# Side-chain changes in a minibinder against a phage tail assembly protein

The target was a phage tail assembly protein from Pseudomonadota.

Target sequence: MENKTVTLDQAIQRGDTTITEIQLRKPKAGEMRGLNMTDVVQMDVNALTKLLPRITAPILTEAEIGNMDPADLMQLGSEVSAFLVPKKMAYLIA

Starting binder: MSEEELVEEIRRVINSPEFEREVKKELNLSDEQAERFVKKLKKLFKKLPAALILFVLYFMKKVQ

Backbone model:
Amino acid sequence: MENKTVTLDQAIQRGDTTITEIQLRKPKAGEMRGLNMTDVVQMDVNALTKLLPRITAPILTEAEIGNMDPADLMQLGSEVSAFLVPKKMAYLIA
Amino acid sequence: MSEEELVEEIRRVINSPEFEREVKKELNLSDEQAERFVKKLKKLFKKLPAALILFVLYFMKKVQ
Repeated sequence: MENKTVTLDQAIQRGDTTITEIQLRKPKAGEMRGLNMTDVVQMDVNALTKLLPRITAPILTEAEIGNMDPADLMQLGSEVSAFLVPKKMAYLIA
Repeated sequence: MSEEELVEEIRRVINSPEFEREVKKELNLSDEQAERFVKKLKKLFKKLPAALILFVLYFMKKVQ
């Protein structure tokens, strides 16, 4: 299964390391338990802050997500939603 | 209303200057942040329209 790579518009600084790309993988069912699917699909910041550390490489911290550029967070959230709401399931693009 | 008509309406809305102003206000963004946000949303909507329909509709409802 292929991961999705997201290039950040605003790099994350972690000491001497500059993080410009984040790999996302599809969440496993266990990683979604305790989270509200609707909140994740609607890109609720609290839901994404809990989910993204479980499925990103490098692993993002909650502080880094909370300080992330909003456009970059939207891009990450949109790729997560794409994993969870397949194009065919959306029904809307037939 | 067809799904194609819905996608086209959303495309029209996200391309409007009113939408960018509402995004700026709702998210408390600078002019530059809002411009980048909406520019990226337009690009993502071309690739991932299903993933973004719910986000855009939620956001539009929130402004009402």

Every structure and effect described here was computed, and none was confirmed by experiment.

## Arg36Lys

When Arg36Lys was introduced into the starting binder, predicted binding was greatly weakened. Arg36, in helix 3, had formed a salt bridge with Asp69 in a target loop, and the mutant could not be placed reliably on the target. Lysine kept the charge, so arginine's longer reach or forked guanidinium group may have mattered.

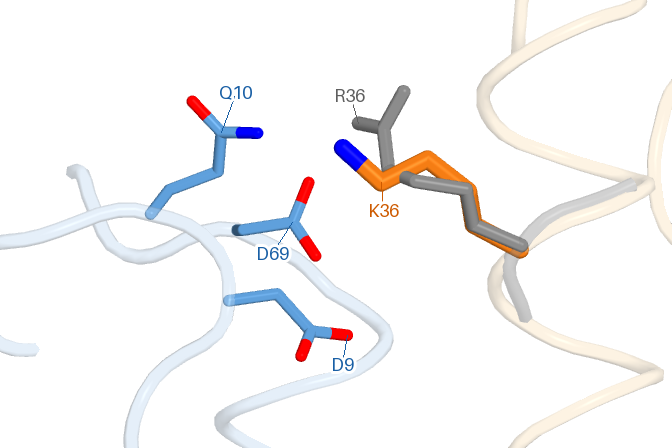
Arg36Lys laid onto the earlier design's pose near target Asp9, Gln10 and Asp69, with the old side chain gray, the new one orange and target residues blue. Dashes in these pictures mark polar contacts in a single prediction; only those that persist from model to model count as bonds in the text.

## Lys40Asn

In the modelled complex, the Lys40Asn mutant bound far less favorably than the parent sequence, still the starting binder. From helix 3, Lys40 had made salt bridges to target Asp9 and Asp72, a hydrogen bond to Gln75, and close contacts with Ala71, Met74 and Gln75. No dependable binding geometry emerged with asparagine, which was probably too short for this network and lacked the charge.

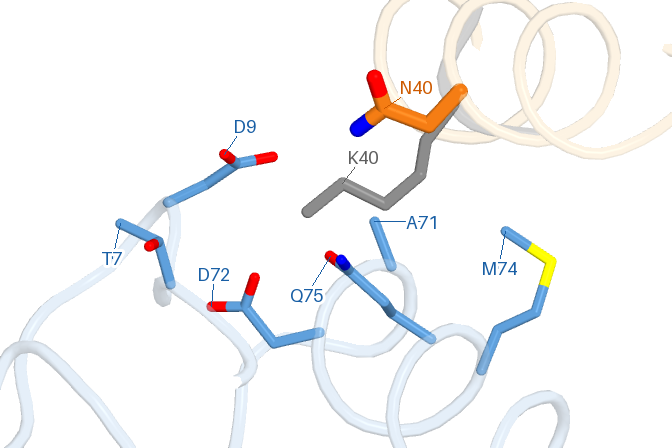
Lys40Asn laid onto the earlier design's pose, with target Asp9, Ala71, Asp72, Met74 and Gln75.

## Leu48Gln

The binder bearing Leu48Gln was predicted to stick to the target better than the parent sequence. In the loop before helix 4, leucine had rested against target Ser78, whereas glutamine hydrogen-bonded to Glu79. An amide plausibly suited this polar patch better. Elsewhere, binder Leu57 gained contact with target Ala94, and binder Ala51 lost contact with target Ser81. The change was carried forward.

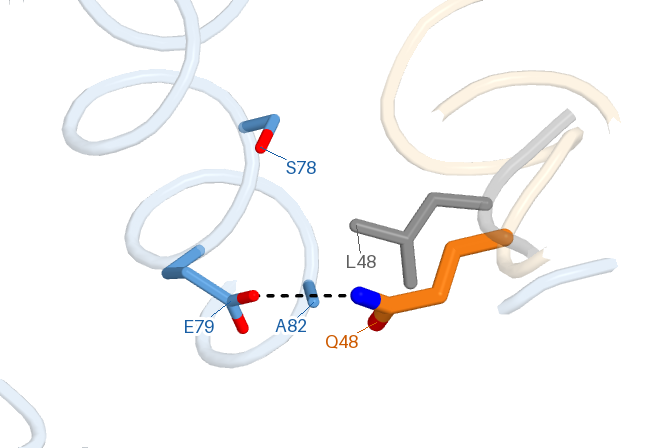
Leu48Gln with target Ser78, Glu79 and Ala82.

## Leu52Asn

Leu52Asn was expected to lower affinity sharply. Leu52, in helix 4, had lain against Ser78 on a target helix, and with asparagine the binder's placement became uncertain. Although serine can form hydrogen bonds, a snug nonpolar fit may have counted for more here than a polar partner.

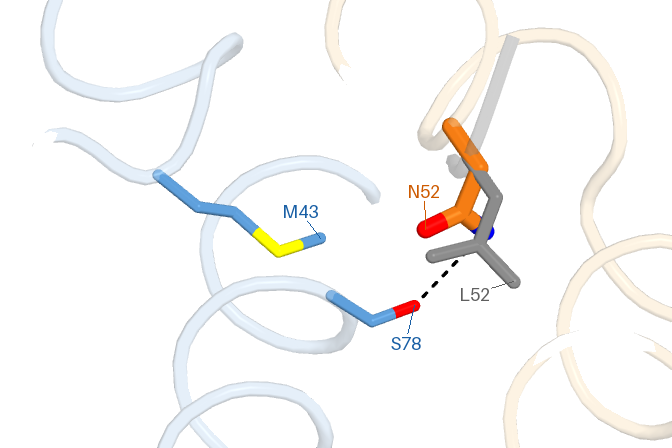
Leu52Asn with target Met43 and Ser78.

## Leu6Trp

Relative to the parent sequence, Leu6Trp was predicted to bind about the same. Leu6, in helix 1, had only grazed target Tyr91 and Ala94, while the larger tryptophan settled against both. The added contact brought no evident benefit, and leucine stayed.

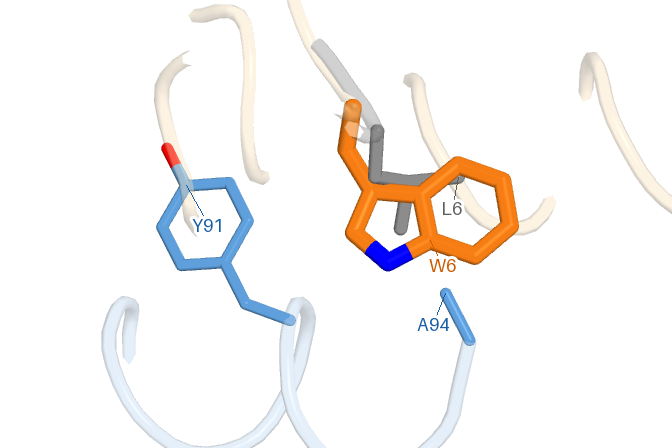
Leu6Trp with target Tyr91 and Ala94.

## Leu52Ala

The thing to know about Leu52Ala was that it severely weakened the predicted interaction. In place of leucine's contact with target Ser78, there was no trustworthy complex to inspect. Alanine is nonpolar and favors helices, so those properties alone did not suffice, and leucine's bulk probably contributed too.

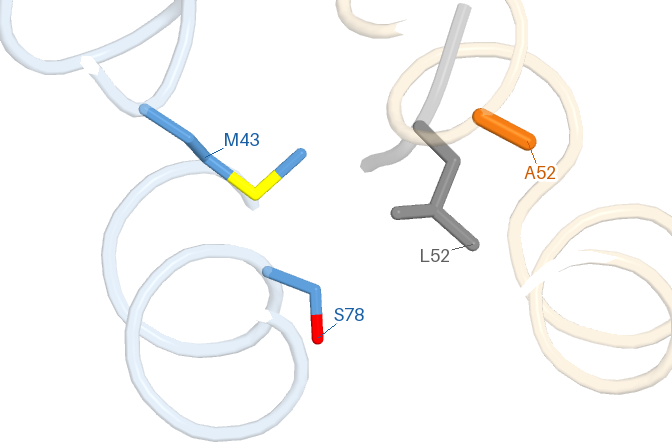
Leu52Ala with target Met43 and Ser78.

## Leu52His

With Leu52His in the parent sequence, computed binding dropped steeply. Once more, replacing the leucine beside target Ser78 left the binder's position unresolved. Histidine offered bulk, but as a flat, polar ring. Together, the three replacements suggested a need for both leucine's size and its hydrophobicity, whether for touching the target or for supporting the binder's fold.

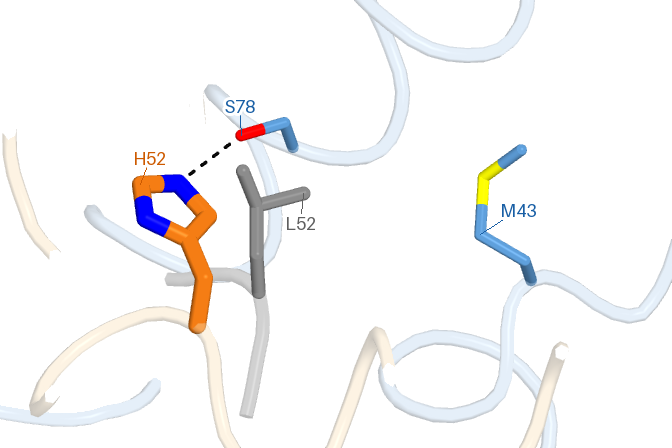
Leu52His with target Met43 and Ser78.

## Leu54Ile

In the predicted complex, the Leu54Ile mutant bound more favorably than the parent sequence. Leu54, in helix 4, had touched target Val41, Ile93 and Ala94, and isoleucine kept only Val41 and Ile93. The contacts therefore did not explain the gain, though branching nearer the backbone may have fitted this hydrophobic patch better. Ile54 joined Gln48 in the parent sequence.

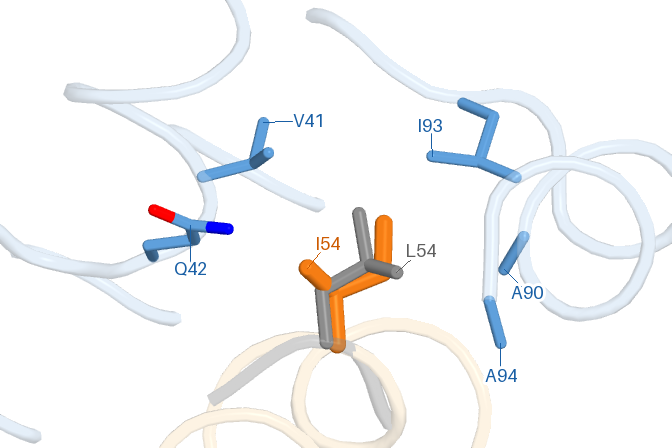
Leu54Ile with target Val41, Gln42, Ala90, Ile93 and Ala94.

## Leu44Ser

The binder with Leu44Ser was predicted to hold the target less well than the parent sequence. Leu44, in helix 3, had leaned on target Gln75. Serine hydrogen-bonded to that residue instead, while binder Lys40 lost its own bond to it. Binder Gln48 also regained its bond to target Glu79, which had lapsed in the parent's model. These new bonds apparently did not repay the loss of the Lys40 bond and leucine's nonpolar surface.

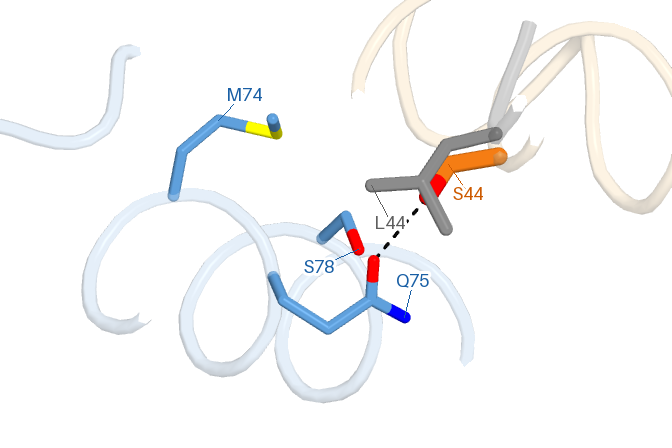
Leu44Ser with target Met74, Gln75 and Ser78.

## Ala51Pro

Ala51Pro was expected to leave affinity essentially intact. Both residues touched target Ser78 and Ala82. Proline usually disrupts helices, but position 51 lay near the start of helix 4, where its missing backbone NH probably cost little. Alanine was retained.

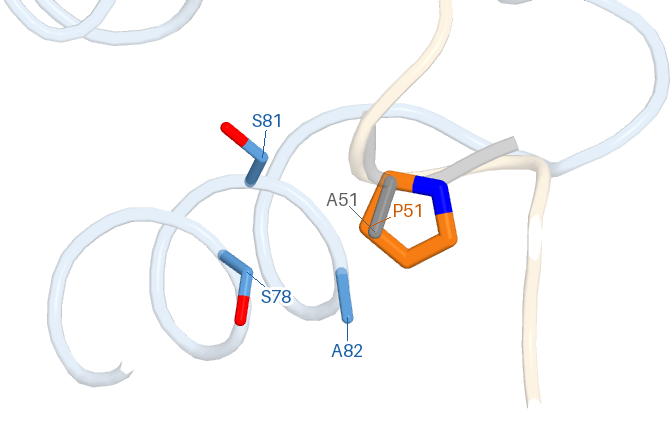
Ala51Pro with target Ser78, Ser81 and Ala82.

## Phe55Arg

Compared with the parent sequence, Phe55Arg was predicted to bind much worse. Phe55, in helix 4, had pressed against Met43 in a target loop, and the arginine mutant yielded no credible arrangement of the two chains. Aromatic rings pair well with methionine, and a flexible, charged side chain was probably a poor substitute.

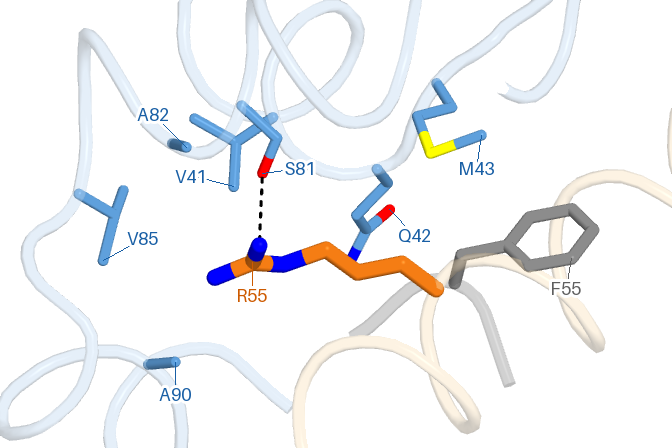
Phe55Arg with target Val41, Gln42, Met43, Ser81, Ala82, Val85 and Ala90.

## Tyr58Ser

The main point about Tyr58Ser was that it strengthened the modelled interaction. Tyrosine and serine at this helix 4 position both touched target Gln42, so the contacts gave no clear reason. A small polar side chain may simply have been easier to accommodate beside the glutamine. Ser58 entered the parent sequence.

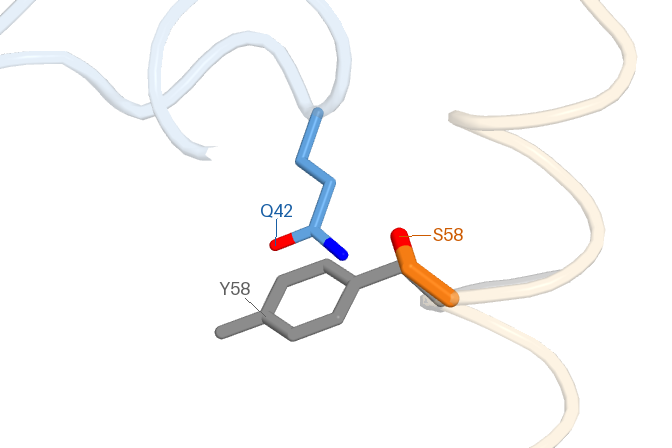
Tyr58Ser with target Gln42.

## Ala51Pro again

When Ala51Pro was introduced into the parent sequence that now carried Ser58, predicted binding was essentially unchanged. As before, proline kept alanine's contacts with target Ser78 and Ala82. Either compact residue seemed to fit, and the change was not adopted.

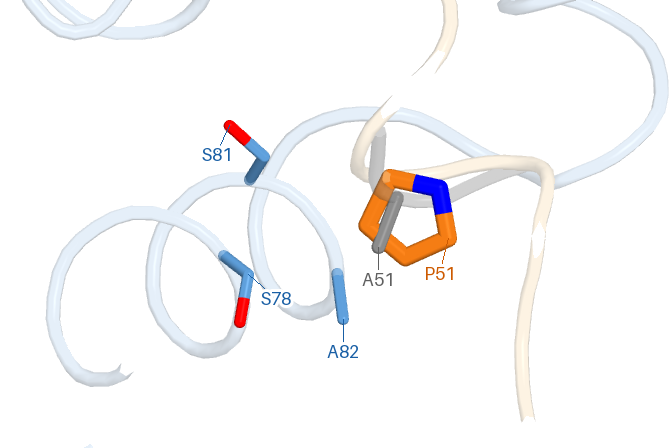
Ala51Pro in the Ser58 binder, with target Ser78, Ser81 and Ala82.

## Phe55Val

In simulations of the complex, the Phe55Val mutant bound far less favorably than the parent sequence. Valine preserved phenylalanine's contact with target Met43 and added one with Gln42, while binder Ser58 lost its contact with Gln42. Touching Met43 was evidently not enough. Since both valine and arginine fared badly, the site probably needed a side chain that was both large and hydrophobic.

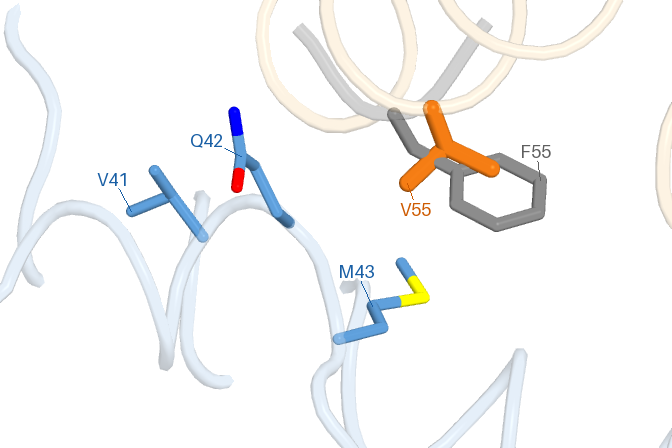
Phe55Val with target Val41, Gln42 and Met43.

## Leu57Lys

The binder bearing Leu57Lys was predicted to grip the target better than the parent sequence. Lysine, in helix 4, kept leucine's contact with target Ala94. Binder Ile53 also came to touch Ala94, and binder Ile54 reached target Ala90. No new salt bridge appeared, so the benefit may have come from closer seating of the helix, with lysine's hydrocarbon stem standing in for leucine. The change was kept.

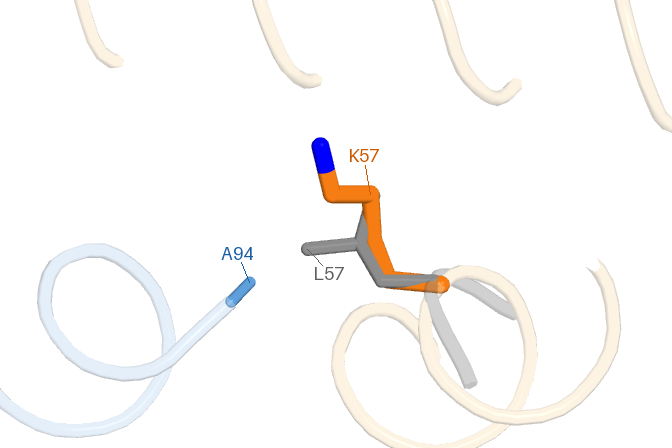
Leu57Lys with target Ala94.

## Leu41Tyr

Leu41Tyr was expected to reduce affinity greatly. At this helix 3 position, both leucine and tyrosine touched target Met74. Farther away, binder Lys57 gained a hydrogen bond to the backbone of target Ile93, but binder Ile54 and Ser58 lost their respective contacts with target Ala90 and Gln42. The bulkier ring may have shifted how helix 4 sat on the target.

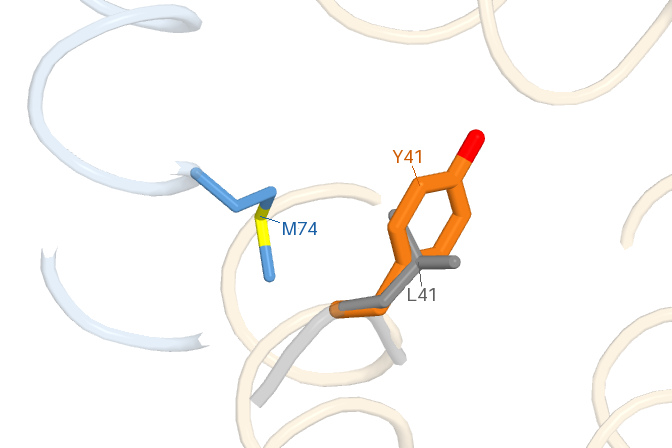
Leu41Tyr with target Met74.

## Leu6Met

Relative to the parent sequence, Leu6Met probably bound about as well, according to the prediction. Leu6 by now lay against target Tyr91, and methionine did likewise. Along with the tryptophan result, this suggested that the helix 1 site tolerated hydrophobic residues of varied shape. Leucine remained.

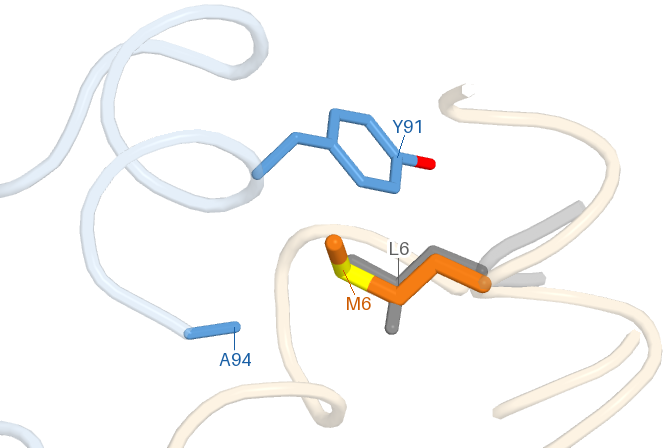
Leu6Met with target Tyr91 and Ala94.

## Ile53Val

The thing to note about Ile53Val was that it strengthened the predicted interaction. Ile53, in helix 4, had touched target Tyr91 and Ala94. Valine kept both and added Ala90, while the backbone of binder Ala50 gained a hydrogen bond to target Tyr91. Shortening the side chain by one carbon may have let the two helices approach more closely. Val53 was carried forward.

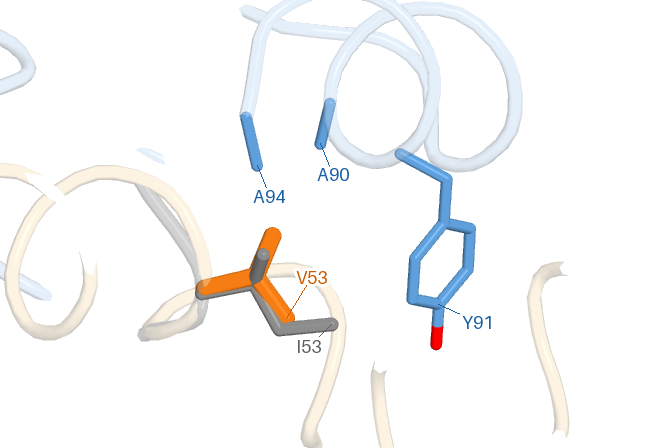
Ile53Val with target Ala90, Tyr91 and Ala94.

## Phe37Tyr

Introducing Phe37Tyr left computed binding much as it was. In helix 3, either ring covered target Pro70, Ala71 and Met74, and in the mutant binder Leu44 also touched Met74. The shared aromatic ring seemed to do the work, with no clear benefit from the hydroxyl. Phenylalanine stayed.

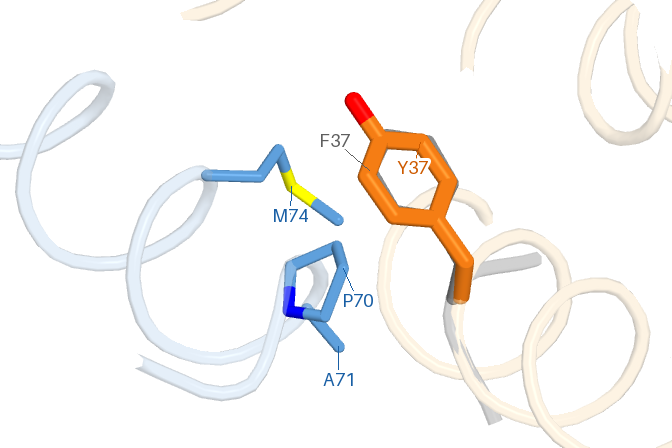
Phe37Tyr with target Pro70, Ala71 and Met74.

## The best design

The best design carried Leu48Gln/Ile53Val/Leu54Ile/Leu57Lys/Tyr58Ser. It was predicted to bind far better than the starting binder, and its interface was modelled with confidence.

Final binder: MSEEELVEEIRRVINSPEFEREVKKELNLSDEQAERFVKKLKKLFKKQPAALVIFVKSFMKKVQ

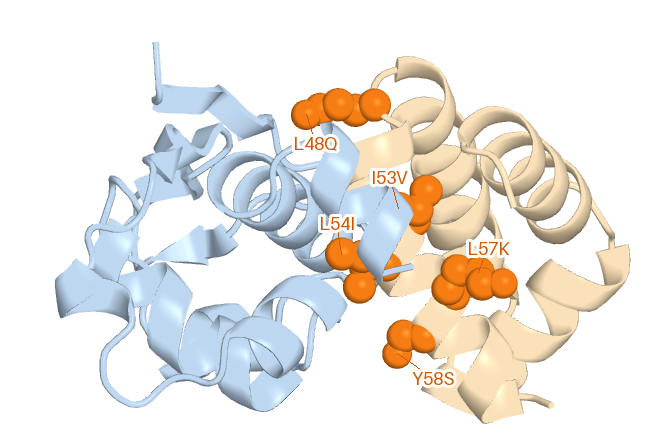
The whole final complex, with the target pale blue, the binder pale orange and the side chains that differ from the start as orange spheres.

## What this target wanted from a binder

Binder helices 3 and 4 carried most of the interface. On helix 3, the predictions favored Arg36 opposite target Asp69, and the long, positive Lys40 opposite target Asp9 and Asp72. Beside these, they favored an aromatic ring at binder position 37 and leucines at 41 and 44, covering target Pro70, Ala71, Met74 and Gln75.

On helix 4, they favored substantial hydrophobic side chains at two sites: Leu52 against target Ser78 and Phe55 against target Met43. Compact, branched Val53 and Ile54 suited the patch formed by target Val41, Ala90, Tyr91, Ile93 and Ala94. Polar residues were preferred at binder positions 48, 57 and 58, namely glutamine, lysine and serine, although the Gln48 hydrogen bond was absent from the final model. Binder positions 6 and 51 tolerated the alternatives tried.

The predictions argued against shortening the basic side chains at binder positions 36 and 40, putting tyrosine at 41, and placing small or polar residues at 44, 52 or 55. They also gave no reason to pursue extra contacts for their own sake, since several mutants gained a contact or hydrogen bond with no gain in predicted binding.